# Recognition of a heavy-metal-associated domain by an antibody Fv

The site on this heavy-metal-associated domain-containing protein from Comamonadaceae posed a problem of polar recognition. Its helices and loops mixed acids, bases and amides with little hydrophobic surface, so a binder had to compete with water for most of its contacts.

Target: MSTTKTLYQIDNMDCSSEEAQIRGRLGKLTGVRDLSFDLKQRKLTVEHDVDALAAIEAALREIGMNAKRT

Starting Fv: VH: QVQLVESGGGLVKPGGSLRLSCAASGFTFSDHKMNWVRQAPGKGLEWVGRILSGSHGYTTDHAAPVKGRFAISRDDSENTLYLQMNSLKTEDTAVYYCTTKYFRDDGPTILVSFVWGQGTMVTVSS VL: DIQMTQSPSSLSASVGDRVTITCRAGQSVGYTLNWYQQKPGKAPKLLIYAASRLQSGVPSRFSGSGSGTDFTLTISSLQREDFATYYCQQYNRRWSFGGGTKVEIK

Structure prediction before any mutation:
């Protein structure tokens, strides 16, 4: 399975509860391999299977995270 | 049961001060950012400000009409949010609510809620 | 700050009517948009979060749609208990609320 990393800017990620929510929600998805957070810069890096991208972005919308791919 | 309870409202003269409290229970308060919202009698909802969690240094932000007069603080050991209101004006008369975005894992997904207290009334009048 | 323009400011409707309320953001808020119902003397009650997600315990006649700048709350068949004021709210970073829509049962 081909994997890649996607970097997101999430300007409304403002607290540790939101990090926990993102970990919890994306952890329910098939094809998510690793998550790396930079809370100070409000960035999230997702290592994932190439075909999981749409599911990741739909999940972030579902929990109200305004993620922009960078 | 997630609950927010505001207290400390009352009657105060213009130029006076008042401190509101918001007691939180049923969730990990120290992990959550907190907001104050007010509503003048017969008027709409107006955001007052917010304070972030310790992960972001307890940074505060305020709406323009209250900036420099109101201060938001929190005590994570007491699960309590505060609003210090100084130099009060008659236009500050409102019901004050504390509120937060709350997350609940329901198995298949993460559910989002916005939890509100019942509000506390502040009247600024001569 | 992001201005939220809500319309109409009031409306009258009969039980069973389809009611549509709109909310426009002055700049994109993505999906970070709530709808609340408020009755006199009560705190706002969350109906819809993330633009379209129905809150637990809210009747399915309520629905939300839209993203970015334009959002709609729809009540598919108005009931007597739906007499209330409705607010949209963006919650991207600094919160802001629409001016409200008072729904009166005719």

H: and L: mark the binder's heavy and light chains, unprefixed residues belong to the target, and numbering is sequential along each chain. Each step altered the template, the best design so far. All structures and binding effects were computed, not measured.

1. Against the starting template, the swap of H:proline 108 to leucine likely lost on predicted binding. The proline had only grazed Lys28, and the variant could not be placed reliably, so contacts did not explain the loss.

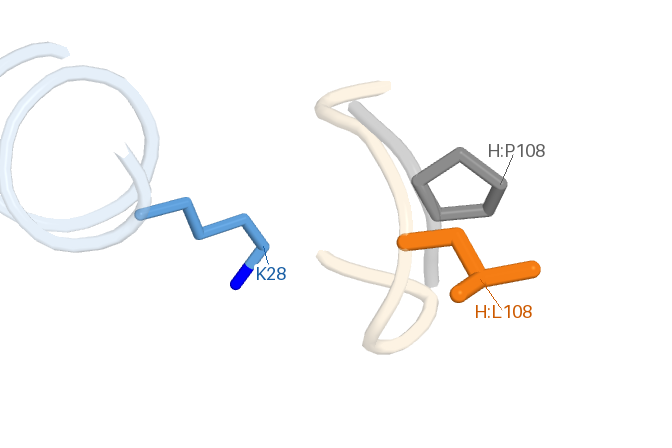
H:proline 108 to leucine beside Lys28, with the old side chain gray, the new one orange and the target blue. Each close-up shows one of several predicted models, with close polar atoms joined by dashes; the text counts only contacts that most of the models share.

2. H:histidine 32 to proline, H:aspartate 105 to glutamine, H:proline 108 to aspartate and L:asparagine 92 to glutamine came together. The computed verdict was a greatly impaired binder. No dependable structure emerged, but the swaps endangered H:His32's packing on Ser17 and L:Asn92's hydrogen bond to Asn66, and removed the charge that paired H:Asp105 with Lys28.

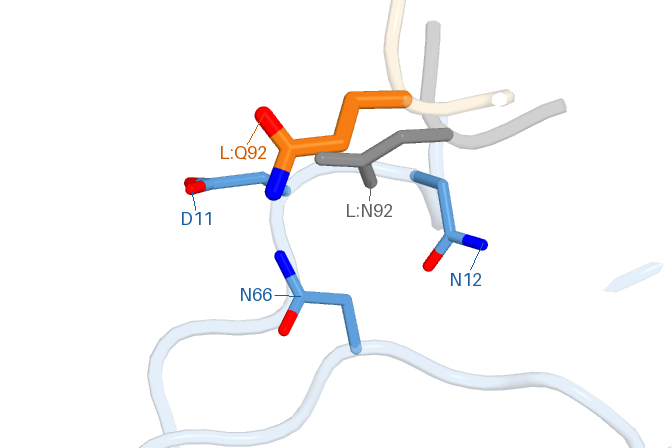
L:asparagine 92 to glutamine, with Asp11, Asn12 and Asn66.

3. H:glycine 107 to proline, H:isoleucine 110 to glutamine, L:tyrosine 31 to leucine and L:tyrosine 91 to asparagine were together expected to weaken binding. H:Ile110 had lain along the helix from Gln21 to Lys28, H:Gly107's backbone had bonded to Lys28, and L:Tyr31 had rested against Arg61. Disturbed helix contacts were a plausible cause, although the new arrangement remained uncertain.

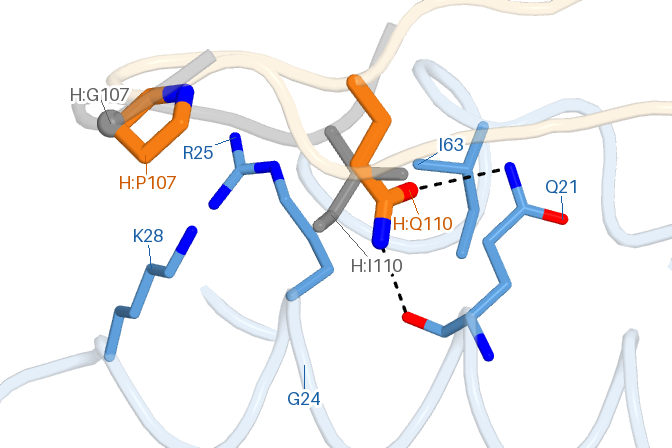
H:isoleucine 110 to glutamine and H:glycine 107 to proline, with Gln21, Arg25 and Lys28.

4. Against the template, H:lysine 33 to glutamate, H:proline 108 to serine and L:glycine 30 to serine lost heavily on predicted binding. H:Lys33 had formed salt bridges with Asp14 and Glu18. An acid there would presumably repel both, though no trustworthy complex was available to show it.

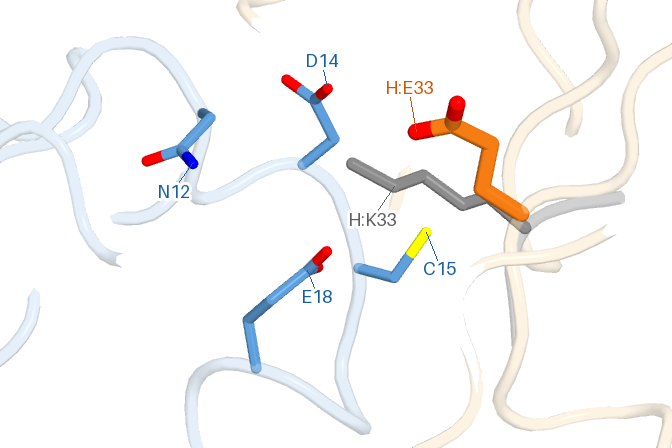
H:lysine 33 to glutamate, with Asp14 and Glu18.

5. For H:phenylalanine 103 to asparagine, H:isoleucine 110 to tyrosine and L:asparagine 92 to aspartate, the computed verdict was a greatly improved binder. H:Asn103's amide gave Ser17 a hydrogen bond that a phenyl ring could not. H:Tyr110 kept the helix packing and bonded to Gln21 through its backbone, while L:Asp92 bonded to Asn12 as well as Asn66. The H:Asp105 bridge to Lys28 was lost. No swap could be credited alone, and all three entered the template.

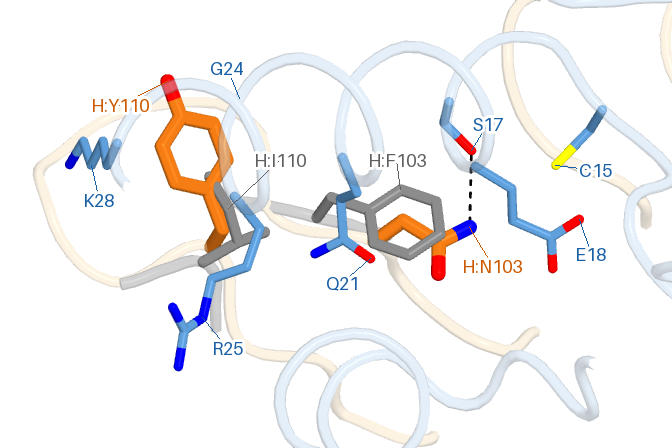
H:isoleucine 110 to tyrosine and H:phenylalanine 103 to asparagine, with Ser17, Gln21 and Arg25.

6. With H:lysine 33 to isoleucine, H:leucine 111 to lysine, L:arginine 53 to tyrosine and L:tyrosine 91 to leucine, there was reason to expect much weaker binding. The geometry was unresolved, but neutral side chains could not preserve the salt bridges from H:Lys33 to Asp14 and Glu18, or from L:Arg53 to Glu62.

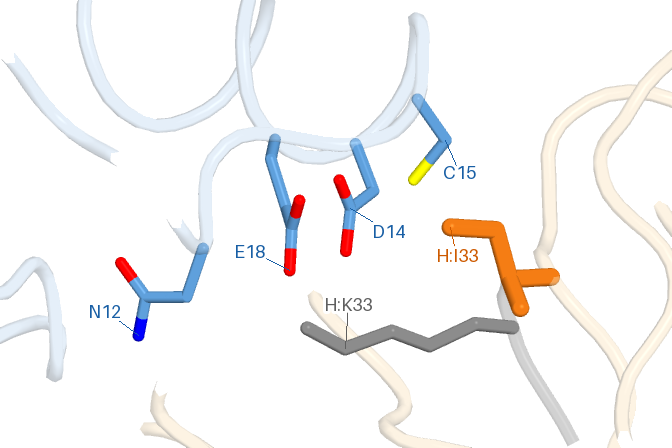
H:lysine 33 to isoleucine, with Asp14, Cys15 and Glu18.

7. H:histidine 32 to glutamine, H:asparagine 103 to histidine, H:leucine 111 to glutamine and L:aspartate 92 to threonine fell far behind the template on predicted binding. The old residues had engaged Ser17, Gln21, Asn12 and Asn66. Without a credible new structure, the damage could not be localized.

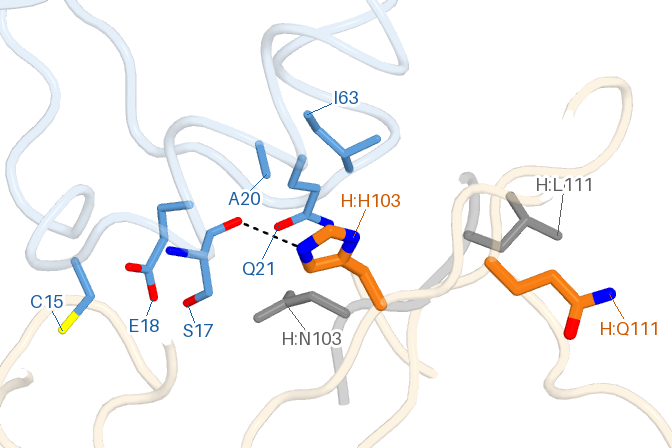
H:asparagine 103 to histidine and H:leucine 111 to glutamine, with Ser17 and Gln21.

8. For H:histidine 56 to serine, the modelled verdict was an impaired binder. Histidine had packed against Asp14 and Cys15 and bonded to the backbones of Met13 and Asp14. Serine kept only the Asp14 bond, and nearby H:Ser53 lost its bond to Ser16. In this template, the smaller side chain probably left the loop less well held.

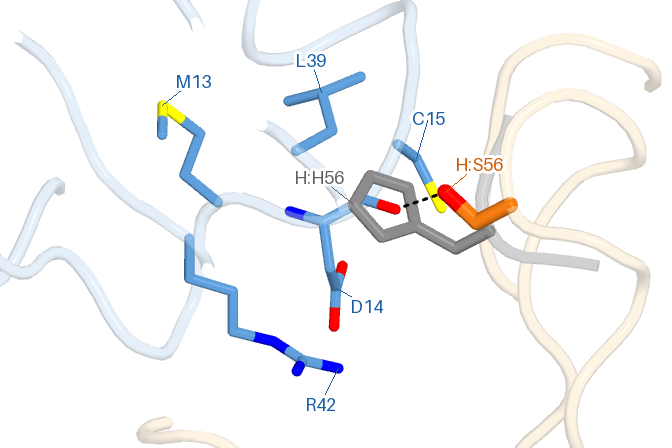
H:histidine 56 to serine, with Met13, Asp14 and Cys15.

9. H:lysine 101 to histidine, H:threonine 109 to tryptophan, H:valine 112 to phenylalanine and L:aspartate 92 to threonine were expected to weaken binding greatly. H:Lys101 had reached Glu18 and the Ile63 backbone, while H:Val112 had leaned on Ile63. Rings may have crowded this region, though the variant's placement was too doubtful to tell.

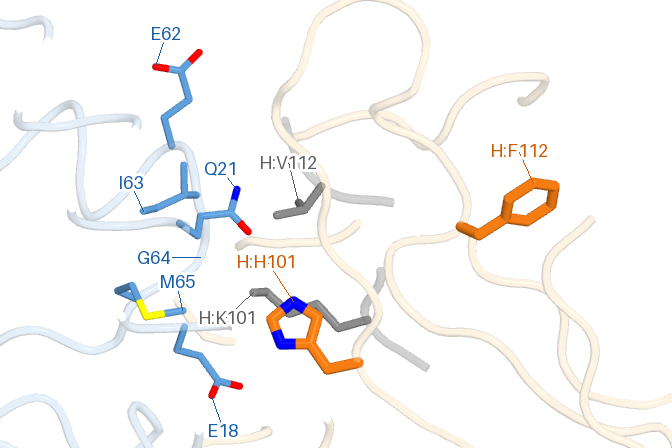
H:lysine 101 to histidine and H:valine 112 to phenylalanine, with Glu18 and Ile63.

10. Against the template, L:tyrosine 91 to phenylalanine likely won on predicted binding, and it was kept. Tyrosine had merely brushed Asn12 and Gly64, whereas phenylalanine settled against Gly64. L:Tyr49 gained bonds to the Glu62 and Gly64 backbones, although H:Tyr110 lost some helix contact. Removing the hydroxyl perhaps spared the cost of burying a polar group.

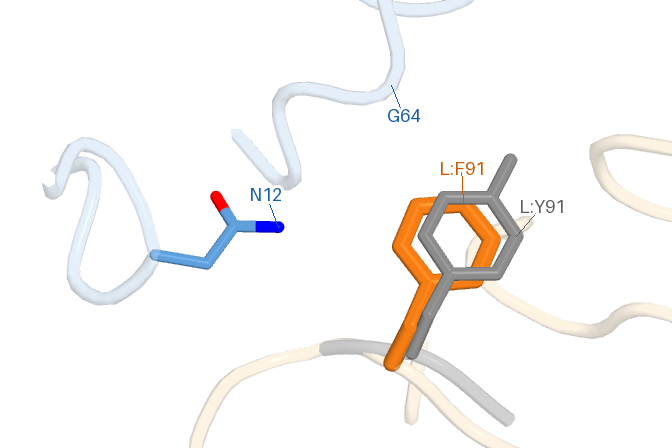
L:tyrosine 91 to phenylalanine, with Asn12 and Gly64.

11. For H:serine 53 to threonine, H:leucine 111 to phenylalanine, L:glycine 30 to aspartate and L:aspartate 92 to threonine, the computed verdict was an impaired binder. Hydrogen bonds from the swapped positions to Ser16, Gln21 and Asn66 disappeared, as did bonds from H:Asp31 to Ser16 and Ser17. New salt bridges from H:Asp105 to Arg25 and Lys28 apparently failed to compensate.

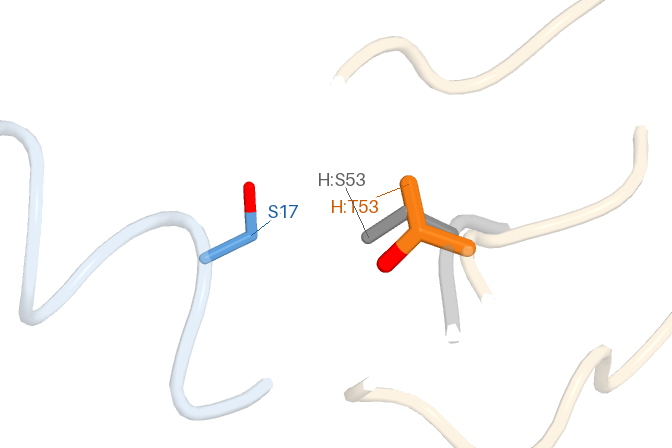
H:serine 53 to threonine near Ser17, with the old binder laid onto the new pose.

12. With H:histidine 56 to serine, H:tyrosine 102 to threonine, H:asparagine 103 to phenylalanine and H:tyrosine 110 to isoleucine, there was reason to expect stronger binding. H:Tyr110 had by then packed only against Arg25, whereas isoleucine also covered Gly24, Lys28 and Ile63. H:Phe103 gave up the Ser17 hydrogen bond but reached Ala20. This nonpolar coverage may have outweighed the contacts lost with H:His56, although H:Thr102, which made no lasting contact, could have acted indirectly. All four swaps were carried forward.

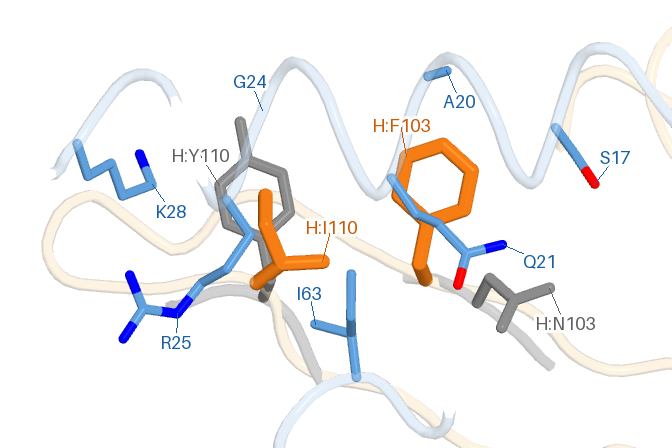
H:tyrosine 110 to isoleucine and H:asparagine 103 to phenylalanine, with Ala20, Gly24, Arg25 and Ile63.

13. Against the template, H:lysine 101 to tyrosine lost heavily on predicted binding. Lysine had donated hydrogen bonds to Gln21 and the Ile63 backbone. Tyrosine engaged Glu18 instead, and H:Thr109 lost its bonds to Arg25 and Glu62. A slender, flexible cation seemed to fit between these helices better than a ring.

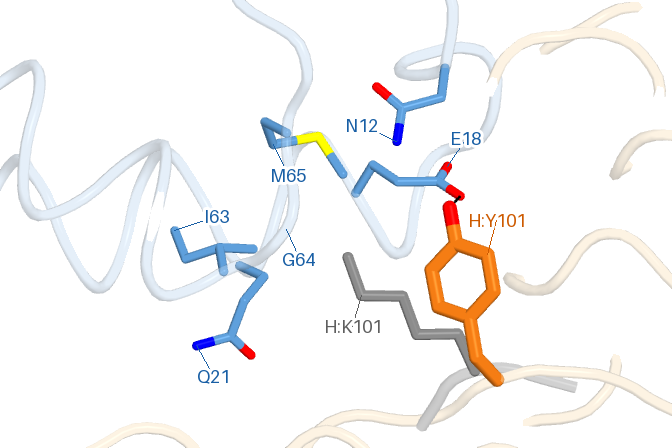
H:lysine 101 to tyrosine, with Glu18, Gln21 and Ile63.

14. For H:histidine 32 to tyrosine, H:leucine 52 to proline and L:phenylalanine 91 to tyrosine, the modelled verdict was a greatly impaired binder. Proline abandoned leucine's packing on Asp14 and Cys15, H:Tyr32 scarcely reached Ser17, and H:Asp31 lost backbone bonds to Ser16 and Ser17. L:Tyr91 still met Gly64, suggesting that much of the harm lay in the heavy chain.

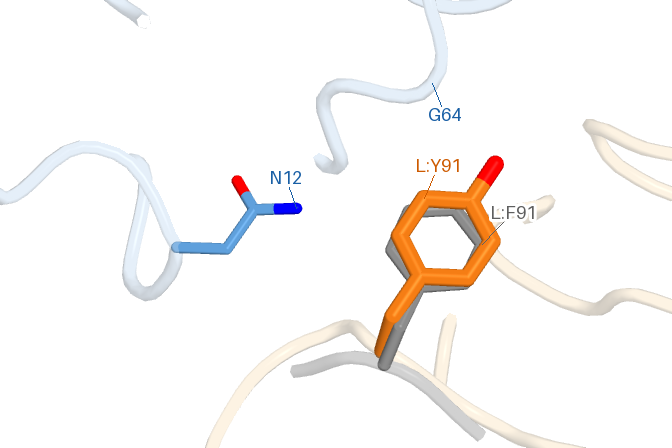
L:phenylalanine 91 to tyrosine, with Asn12 and Gly64.

15. H:serine 56 to tyrosine, H:aspartate 105 to glutamate, L:threonine 32 to aspartate and L:phenylalanine 91 to tyrosine were expected to make binding much weaker. The old residues had contacted Asp14, Lys28, Asn66 and Gly64, respectively. No reliable arrangement replaced theirs, leaving the cause open.

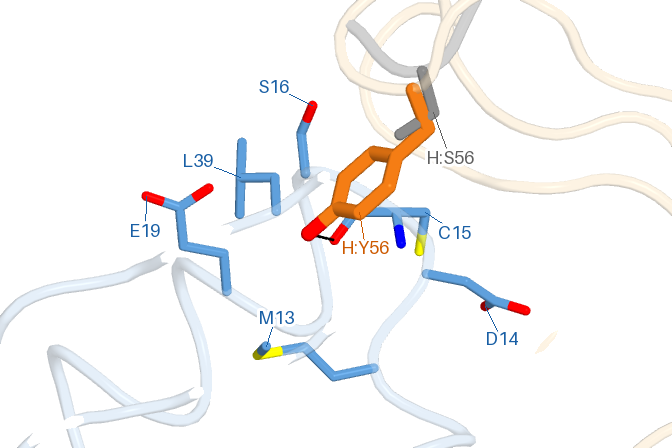
H:serine 56 to tyrosine, with Asp14, Cys15 and Leu39.

16. Against the current template, H:proline 108 to leucine likely tied on predicted binding and was not adopted. Both residues only skimmed Lys28. H:Gly107 and H:Ile110 lost their hold on that lysine, while L:Phe91 gained a backbone bond to Asn12. The contrast with step 1 suggested that the swap's cost depended on the surrounding sequence.

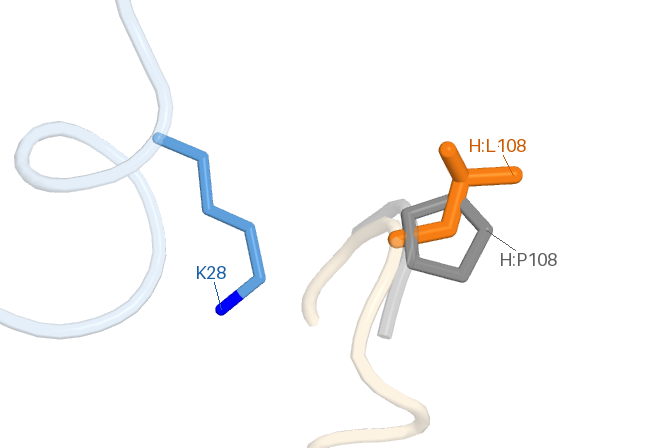
H:proline 108 to leucine, with Lys28.

17. For L:aspartate 92 to glutamine, the computed verdict was an equivalent binder, so the template stood. Aspartate had bonded to Asn66 but sat near the like charge of Asp11. Glutamine touched both only lightly, and relief of repulsion may have balanced the lost bond.

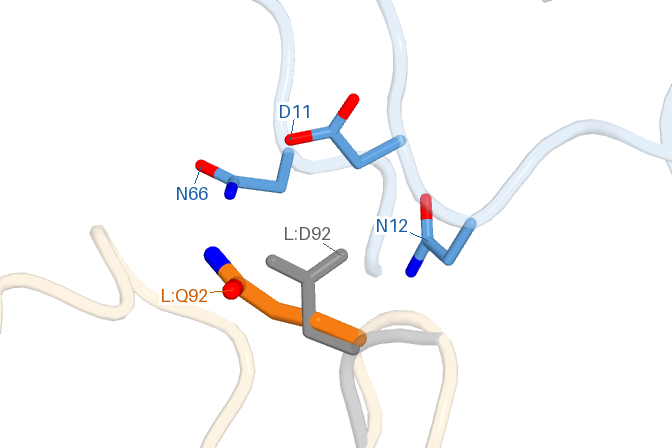
L:aspartate 92 to glutamine, with Asp11, Asn12 and Asn66.

18. H:serine 56 to alanine, L:tyrosine 49 to valine and L:arginine 53 to lysine were expected to make binding neither stronger nor weaker, and were not retained. H:Ser56's bond to the Asp14 backbone vanished, along with the light-chain contacts to Glu62, suggesting that these contributed little overall.

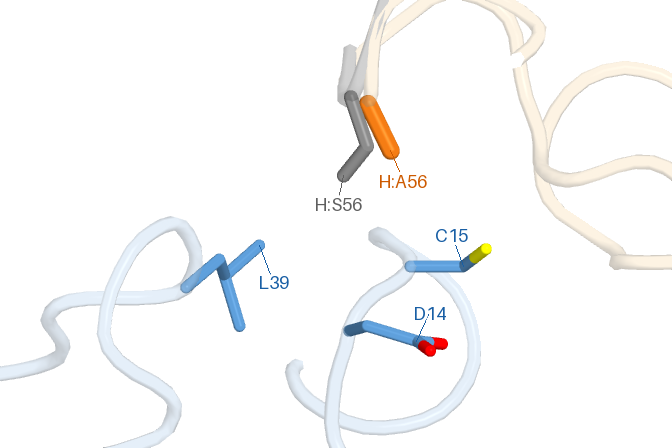
H:serine 56 to alanine, with Asp14, Cys15 and Leu39.

The best design was the template from step 12, predicted to bind far better than the start. Its net changes were H:Ser56, H:Thr102, L:Phe91 and L:Asp92.

Final Fv: VH: QVQLVESGGGLVKPGGSLRLSCAASGFTFSDHKMNWVRQAPGKGLEWVGRILSGSSGYTTDHAAPVKGRFAISRDDSENTLYLQMNSLKTEDTAVYYCTTKTFRDDGPTILVSFVWGQGTMVTVSS VL: DIQMTQSPSSLSASVGDRVTITCRAGQSVGYTLNWYQQKPGKAPKLLIYAASRLQSGVPSRFSGSGSGTDFTLTISSLQREDFATYYCQQFDRRWSFGGGTKVEIK

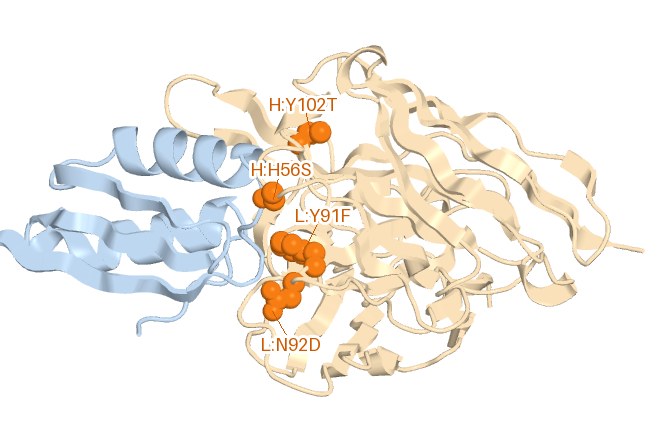
The final complex, with the target pale blue, the binder pale orange and side chains differing from the start as orange spheres.

The predictions favored lysines at H:33, facing Asp14 and Glu18, and at H:101, reaching Gln21 and the Ile63 backbone. They favored a close fit to the stretch from Asp14 to Ser17, with hydrogen bonds from H:Asp31 and packing from H:His32, H:Leu52 and H:Ser53. Nonpolar H:Phe103, H:Ile110 and H:Val112 covered the helices, although asparagine and tyrosine had also served at the first two positions. In the light chain, phenylalanine was preferred to tyrosine beside Gly64, and L:92 accepted aspartate or glutamine.

The changes to avoid, by these predictions, were loss of the H:33 charge, rings at H:101, prolines at H:32 or H:52, and threonine at L:92. Among these, only tyrosine at H:101 was tested alone, so the other cautions rested on combined swaps.